# Fitting a nanobody to a GFA family protein

The site on this GFA family protein from Ciceribacter poses a mixed chemical problem. Leucine, tyrosine, methionine and proline offer nonpolar surface, but acidic and basic side chains lie among them. A binder has to cover the greasy patches while leaving the charged groups either a partner or access to water.

Target: MPSNDELPQERRLRGGCMCEAVTYEVADNFLYAINCHCSKCRRTTGSAFKPIAGVAVEDFEVTAGTDNLFRHGDPDGIHDMHCRTCGSLVYSWIAERGTVKVHVPMGTLMDAPSIRPAMHIFVGSKAPWFEITDDLPQYVSFPP

Starting nanobody: EVQLVESGGGLVQAGGSLRLSCVASGIDIEKYEMAWYRQPPGNERDWVATIYRSSISYADSVKGRFTVSRDNAKNTLYLQMNSLEPEDTATYYCWDWANAIWGQGTLVTVSS

Folding the sequences together gives this model.
């Protein structure tokens, strides 16, 4: 009877880059999931938007290939970590407002998370060739 | 169904204090990033504070005056507001990042 022990909420998900030289584990305990349409997210992924799952730092761990990570951005602030070999965006480090959390690009997850994106943000920068067809809330920048 | 209900607003003189409550149902607020926002009359909503796990952050305009706390047993988020100024007059909302849900808001009016 695992309900009293709260063990099931600690399900661990695997993830990694395209070539699997860099892998991670993350607890299935995400703070939020969001589709970000900002120009930085589009360009760093080469996609119409970046599906982001936010997680506390203590719930995320690189399990292999730490030395194969390439950092782009502010080392003391917000930066993206790519695999040096295949180029995949593996995770982003979000140090702001006196706290730190990790953004996982949901496409790098190898196991399905329990959370799904709840909104679209920065749709003021949405790719003009892409149409949002779901009914999720859309925000020009952040939620008002 | 997720619902957030704010309460505790009212009329207060400058320098006074209020404590706002946000009672959540259908969600365990301990698991997700929660936030307080406020909407001054005739203006857009502004971020006030964020809490997730043990991490709390505040907008510069409220640091040192406002304190966020949480009672997990009551599934309730609090905003203690001290040293209130007329510029703090706004409708205050709690926000659930995981479900994209706002509460209905509670009005705070600070008289000079």
């Amino acid at each position: 009877m695992p309900s009293n022990d709260e063990l099931p909420q600690e399900r661990r998900l695997r993830g990694g880059c395209m070539c699997e030289a860099v892998t991670y584990e993350v607890a299935d305990n995400f703070l939020y999931a969001i589709n970000c349409h900002c120009s930085k997210c589009r360009r760093t992924t080469g996609s119409a938007f970046k599906p982001i799952a936010g997680v506390a730092v203590e719930d995320f761990e690189v399990t292999a290939g730490t030395d194969n990570l390439f950092r782009h951005g502010d080392p003391d602030g917000i930066h993206d970590m790519h695999c040096r070999t295949c180029g995949s965006l593996v995770y982003s480090w979000i140090a702001e407002r006196g706290t730190v959390k990790v953004h996982v690009p949901m496409g790098t997850l190898m196991d399905a998370p329990s959370i799904r994106p709840a909104m679209h943000i920065f749709v003021g920068s949405k790719a003009p060739w892409f149409e949002i067809t779901d009914d999720l809330p859309q925000y020009v920048s952040f939620p008002p | 169904e997720v619902q957030l209900v704010e309460s505790g607003g009212g009329l207060v003189q400058a320098g006074g204090s209020l404590r706002l409550s946000c009672v959540a149902s259908g969600i365990d607020i301990e698991k997700y990033e929660m936030a307080w926002y406020r909407q001054p009359p005739g203006n857009e909503r502004d971020w006030v504070a964020t809490i997730y796990r043990s991490s709390i952050s505040y907008a510069d305009s409220v640091k040192g005056r406002f304190t966020v706390s949480r009672d997990n047993a009551k599934n309730t988020l609090y905003l203690q507001m001290n040293s209130l100024e007329p510029e703090d007059t706004a409708t205050y909302y709690c926000w659930d990042w995981a479900n994209a849900i706002w509460g209905q808001g509670t009005l705070v009016t600070v008289s000079s």

All structures and binding changes here are computed by a model, and none is measured. Numbering is sequential along each chain and follows no antibody scheme.

At the start, the nanobody's first binding loop, CDR1, rests its Y32 on target L31, while its E33 lies against target Y32 and forms a salt bridge with target K101. In CDR2, binder Y52 meets target L31 and K101, and binder R53 pairs with target D59. CDR3 uses its W95, W97 and A100 to cover a patch around target M119.

## CDR2 and the target's strands

Step 1 introduces S55->G in the binder's CDR2, and the predicted complex is far weaker. The serine only grazes target T99, yet with glycine the model cannot place the nanobody reliably. So light a contact does not explain the loss, though extra loop flexibility may. The starting sequence remains the working design.

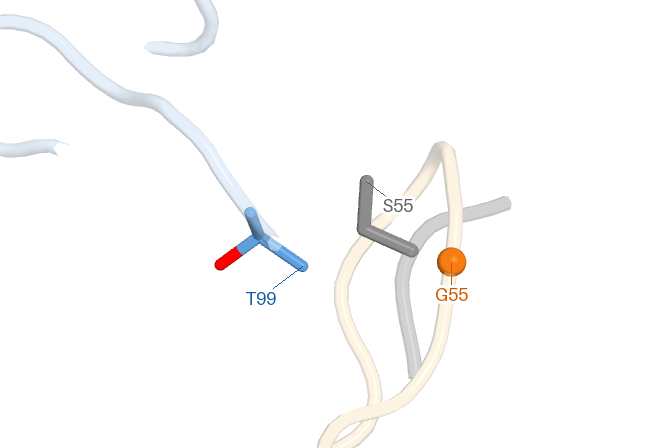
S55->G near target T99, overlaid on the earlier pose, with old side chains in gray, new ones in orange and target residues in blue. The close-ups each come from a single predicted structure, whose polar contacts are dashed; the text follows the consensus of the predictions, so the two can differ.

Step 2 pairs Y32->Q with Y52->W, which, from what the model says, likely diminishes binding greatly. Both binder tyrosines lie against target L31, and binder Y52 also hydrogen-bonds to the backbone of target V100. The variant has no dependable pose. Glutamine may cover the leucine poorly, or tryptophan may be too bulky, but the effects cannot be separated. Neither swap is kept.

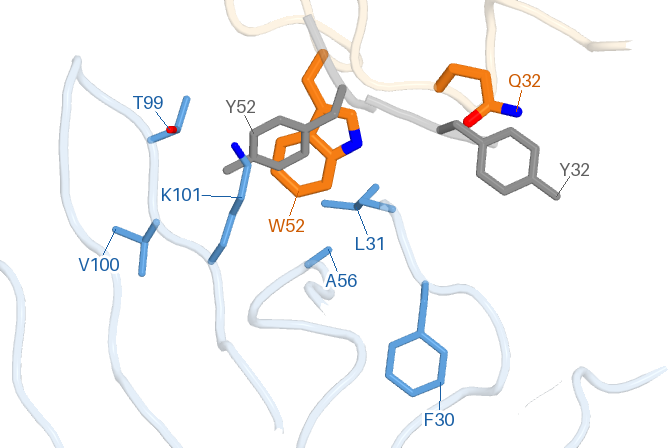
Y52->W and Y32->Q around target L31, V100 and K101.

In step 3, when E33->K, R53->G and A98->E enter the working design, predicted binding is sharply weakened. The swaps remove the partners of target K101 and D59 and put an acid where binder A98 brushes target L31, Y32 and A118. No clear binding geometry emerges. Lost charge pairing is a plausible cause, and the set is dropped.

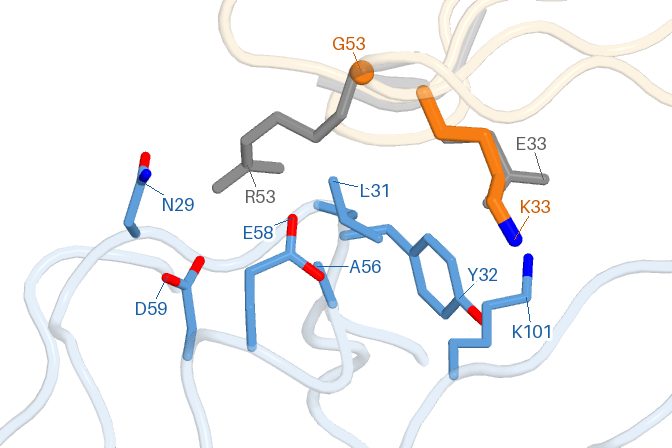
E33->K and R53->G on the earlier pose, with target N29, D59 and K101.

Step 4 brings in Y52->R and S57->G, and the modelled complex is weaker. Arginine keeps the tyrosine's contacts and adds a hydrogen bond to target T99, but it sets a positive charge beside target K101. Glycine gives up most of the serine's contact with target R97. Either change could carry the cost, and both are discarded.

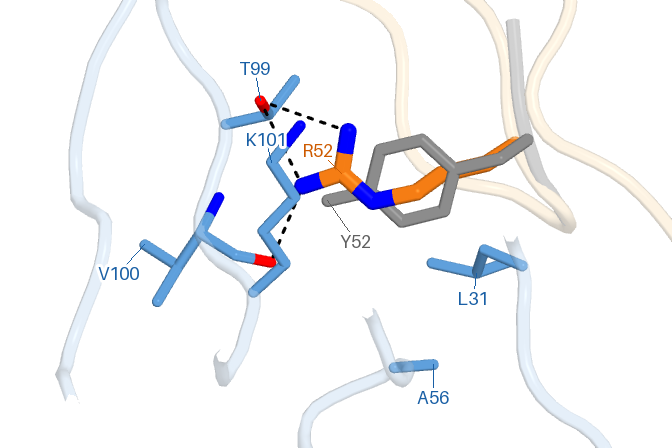
Y52->R among target L31, T99, V100 and K101.

Step 5 combines Y32->F with Y52->R, and the model suggests little or no effect on binding. Phenylalanine still covers target L31, so that contact seems not to need the hydroxyl. Binder R52 again bonds to target T99 and sits near the like charge of target K101, while binder S57 loses its contact with target R97. Arginine is evidently tolerable in this company, but the working design stays as it is.

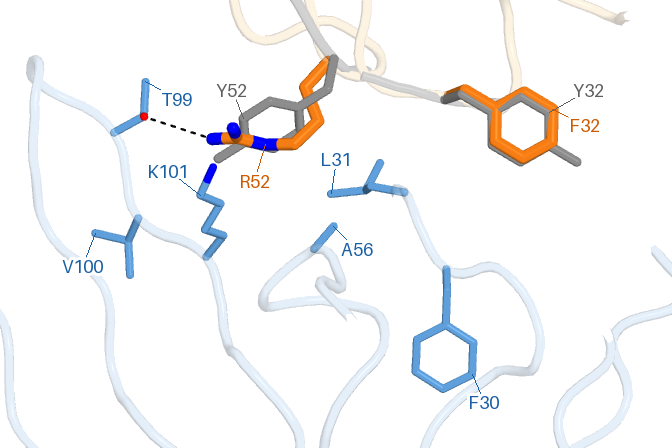
Y52->R and Y32->F beside target F30, L31, T99 and K101.

## The rim and the neighbourhood of target D59

When step 6 puts D28->T and I56->R into the working design, predicted binding is improved. Binder position 28, in CDR1, has no lasting target contact before or after. In CDR2, I56 skims target T99, and its replacement finds no steady partner. The contacts do not explain the gain, although the binder does become more positive. Both swaps are carried forward.

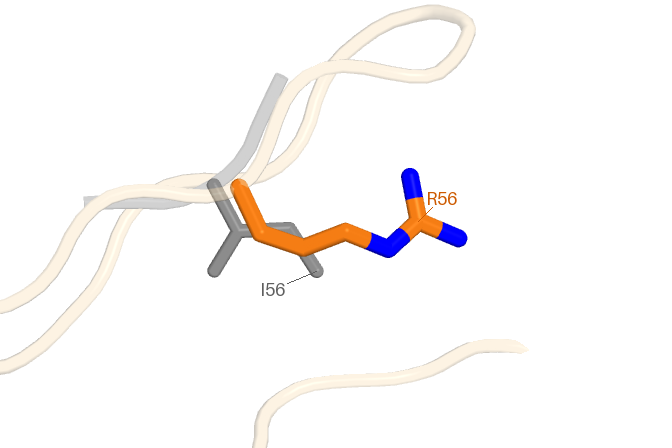
I56->R, with no target residue close enough to be drawn.

With R53->K alone in step 7, the computed complex is weaker. Arginine bridges to target D59 and hydrogen-bonds to the side chain and backbone of target N29. Lysine keeps the salt bridge and leans on target A56, but the asparagine bonds disappear, presumably because a single amine cannot span the partners that a broad guanidinium group can. The swap is not kept.

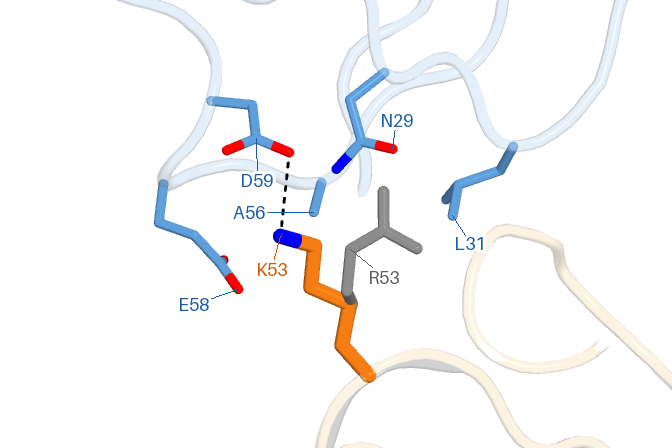
R53->K near target N29, A56 and D59.

Step 8 makes K31->W, R53->S and N99->V, which, according to the model, likely diminish binding severely. Binder K31 only skirts target N29, F30 and L31, and binder N99 lightly touches target A118. Serine is probably too short to replace the arginine's bonds to target N29 and D59, though the variant gives no trustworthy pose to inspect. All three are set aside.

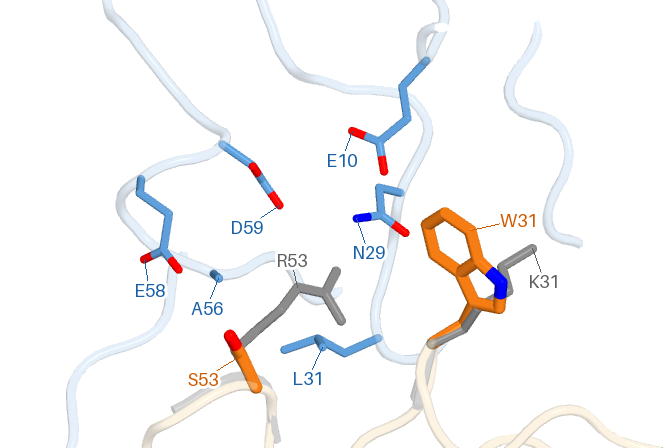
K31->W and R53->S on the earlier pose, near target E10, N29, L31 and D59.

When Y32->H, R53->T and A100->V are introduced in step 9, binding is predicted to be much weakened. Histidine offers target L31 a more polar ring, threonine offers target D59 no charge, and valine adds bulk where binder A100 fits against target A118 and M119. Any of these could be why the model finds no settled arrangement. The working design is unchanged.

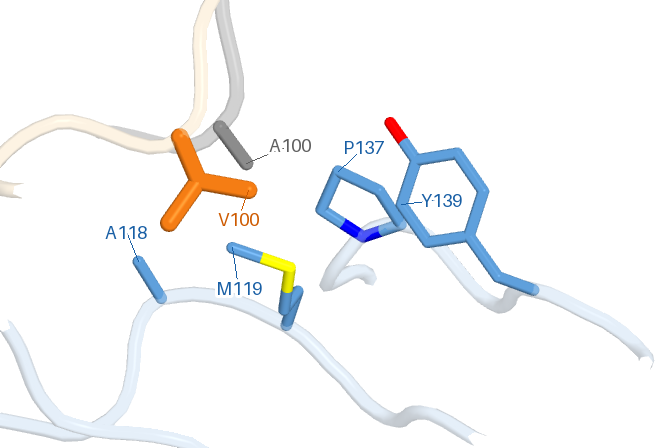
A100->V on the earlier pose, beside target A118, M119, P137 and Y139.

Step 10 introduces R53->T by itself, and the predicted complex is far weaker. A short, neutral side chain replaces the one reaching target N29 and D59, and that is enough to leave the pose uncertain. Since lysine costs less in step 7, the salt bridge probably matters greatly. The swap is dropped, and it could account for step 9 without implicating the other two.

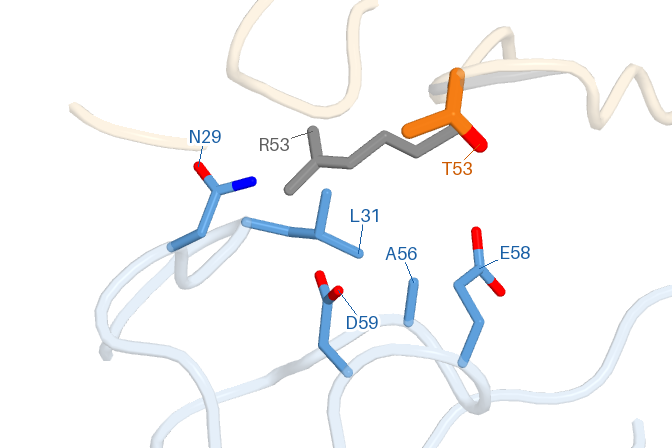
R53->T on the earlier pose, facing target N29, E58 and D59.

## CDR1 and CDR2 from target R97 to K101

Step 11 tries S57->D with N99->T, and by the model's account binding likely falls steeply. In the working design, binder S57 hydrogen-bonds to the backbone of target R97, while binder N99 hardly meets target A118. An acid near an arginine may look attractive, but aspartate cannot donate a hydrogen bond as serine can. With no reliable pose and two swaps, that explanation stays tentative. Neither is retained.

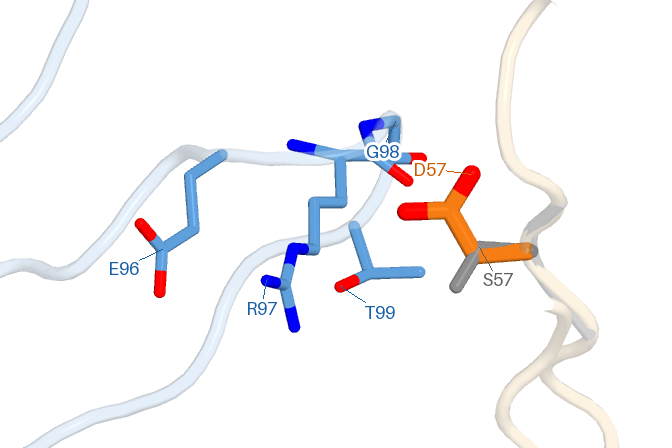
S57->D on the earlier pose, beside target E96, R97, G98 and T99.

When step 12 adds K31->R, R53->K and S57->G to the working design, modelled binding is improved. Binder R31 touches target N29, F30 and L31 as faintly as the lysine it replaces. Binder K53 holds target D59 and rests on target A56 but gives up target N29, and binder G57 loses the backbone bond to target R97.

These contacts do not account for the gain. R53->K is unfavourable alone in step 7, and S57->G belongs to the losing pair in step 4, so a swap's effect appears to depend on its company. All three are carried forward.

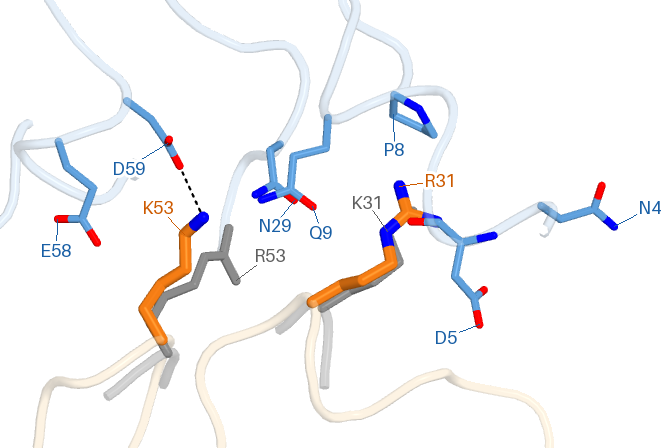
R53->K and K31->R, with target D5, Q9, N29, E58 and D59.

With E33->Q in step 13, the predicted complex is tighter. Glutamine stays against target Y32 and trades the salt bridge with target K101 for a hydrogen bond. Its backbone now also bonds to the backbone of target L31, while binder R45 loses contact with target P144. A neutral amide is cheaper to remove from water than a carboxylate, which may let the loop settle closer. The swap joins the working design.

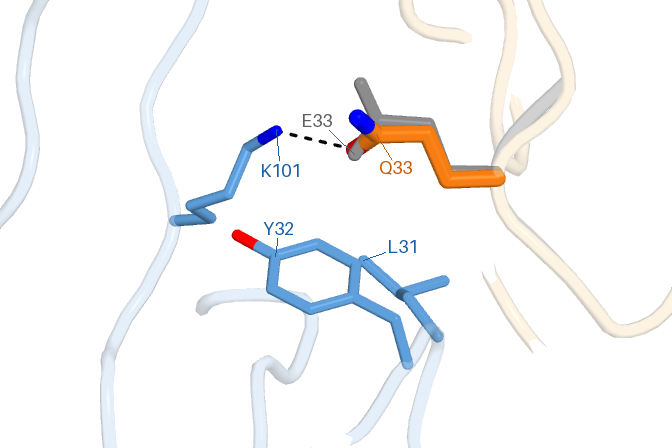
E33->Q with target L31, Y32 and K101.

Step 14 couples G57->Q with Y58->F, which the model says likely diminishes binding by a wide margin. Both old residues only brush target R97, and the glycine also grazes target T99. The variant cannot be placed with confidence. As with aspartate in step 11, a larger residue at binder position 57 may crowd the target, but the lost tyrosine hydroxyl could also matter. The pair is discarded.

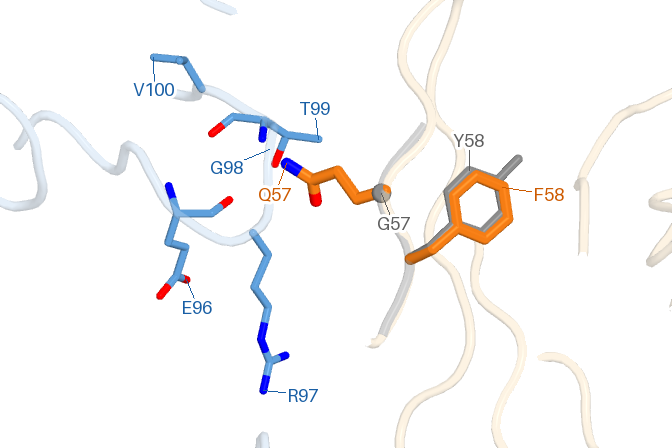
G57->Q and Y58->F on the earlier pose, along target E96 to V100.

When I27->V and Y52->F go into the working design in step 15, computed binding is improved. Binder position 27 has no steady target contact in either form. Phenylalanine keeps the ring against target L31, T99 and K101 and gives up the hydrogen bond to the backbone of target V100. That bond may not repay the cost of burying a hydroxyl, though neither swap is tested alone. Both are kept.

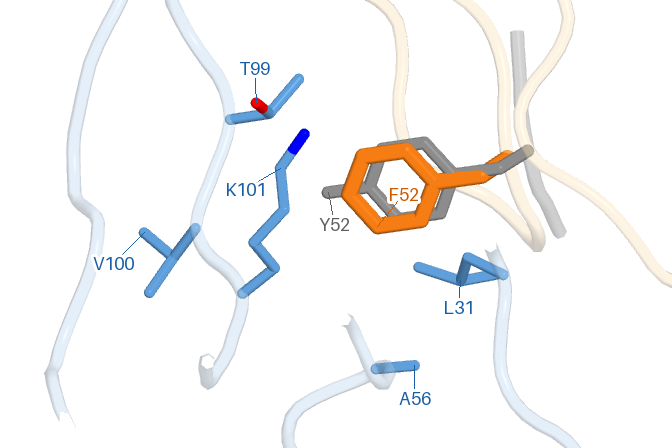
Y52->F among target L31, T99, V100 and K101.

Step 16 introduces Y32->L and Q33->P, and the modelled complex is far weaker. Leucine removes the binder's aromatic face from target L31. Proline has no amide side chain for target K101 and no backbone NH, so it may also disrupt the backbone pairing with target L31. No convincing pose remains to distinguish these causes, and both swaps are rejected.

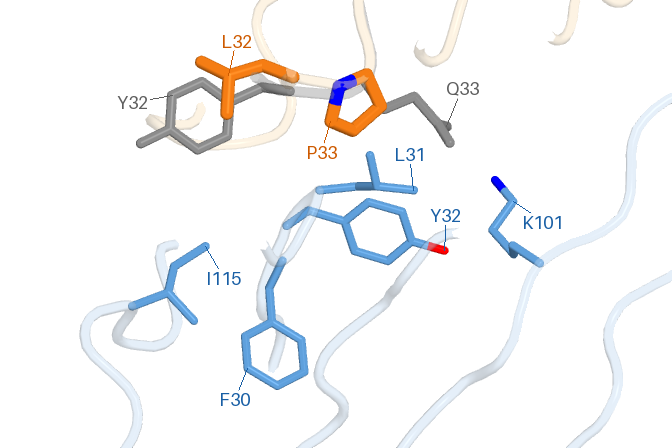
Q33->P and Y32->L on the earlier pose, near target L31, Y32 and K101.

## The whole interface

The best design overall is the working design from step 15. It carries I27->V, D28->T, K31->R, E33->Q, Y52->F, R53->K, I56->R and S57->G, has a confidently modelled interface, and is predicted to bind far better than the start.

Final nanobody: EVQLVESGGGLVQAGGSLRLSCVASGVTIERYQMAWYRQPPGNERDWVATIFKSSRGYADSVKGRFTVSRDNAKNTLYLQMNSLEPEDTATYYCWDWANAIWGQGTLVTVSS

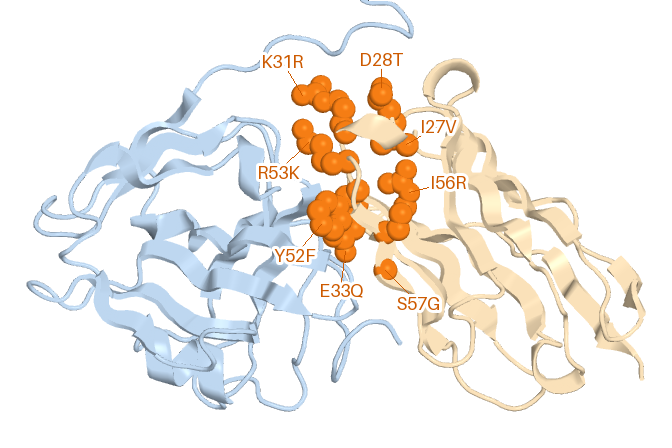
The final complex, with the target in pale blue, the binder in pale orange and side chains that differ from the start as orange spheres.

The predictions favor aromatic rings at binder positions 32 and 52 around target L31, with tyrosine and phenylalanine respectively in the best design. At binder position 33 they prefer glutamine, which hydrogen-bonds to target K101 and pairs its backbone with that of target L31. This is the only gain traced to a single swap. Binder position 53 needs a long, positive side chain for target D59: arginine does better in the direct comparison, while lysine serves in the best combination.

The rest of the modelled interface is largely nonpolar. Binder W95, W97 and A100 surround target M119, and between them the tryptophans reach target Y32, Y139, F142 and P143. In the binder's framework, Y37 and R45 meet target P144, W47 lies against target R97, and W102 hydrogen-bonds to target Y139. Apart from A100, these binder residues are never varied, so their importance is inferred from contacts alone.

The predictions argue against short, neutral residues at binder position 53 and against glycine at 55, where serine ends up against target T99. Less certainly, because the swaps come in groups, they disfavor lysine or proline at binder position 33, glutamine, histidine or leucine at 32, tryptophan at 52, and residues larger than serine at 57.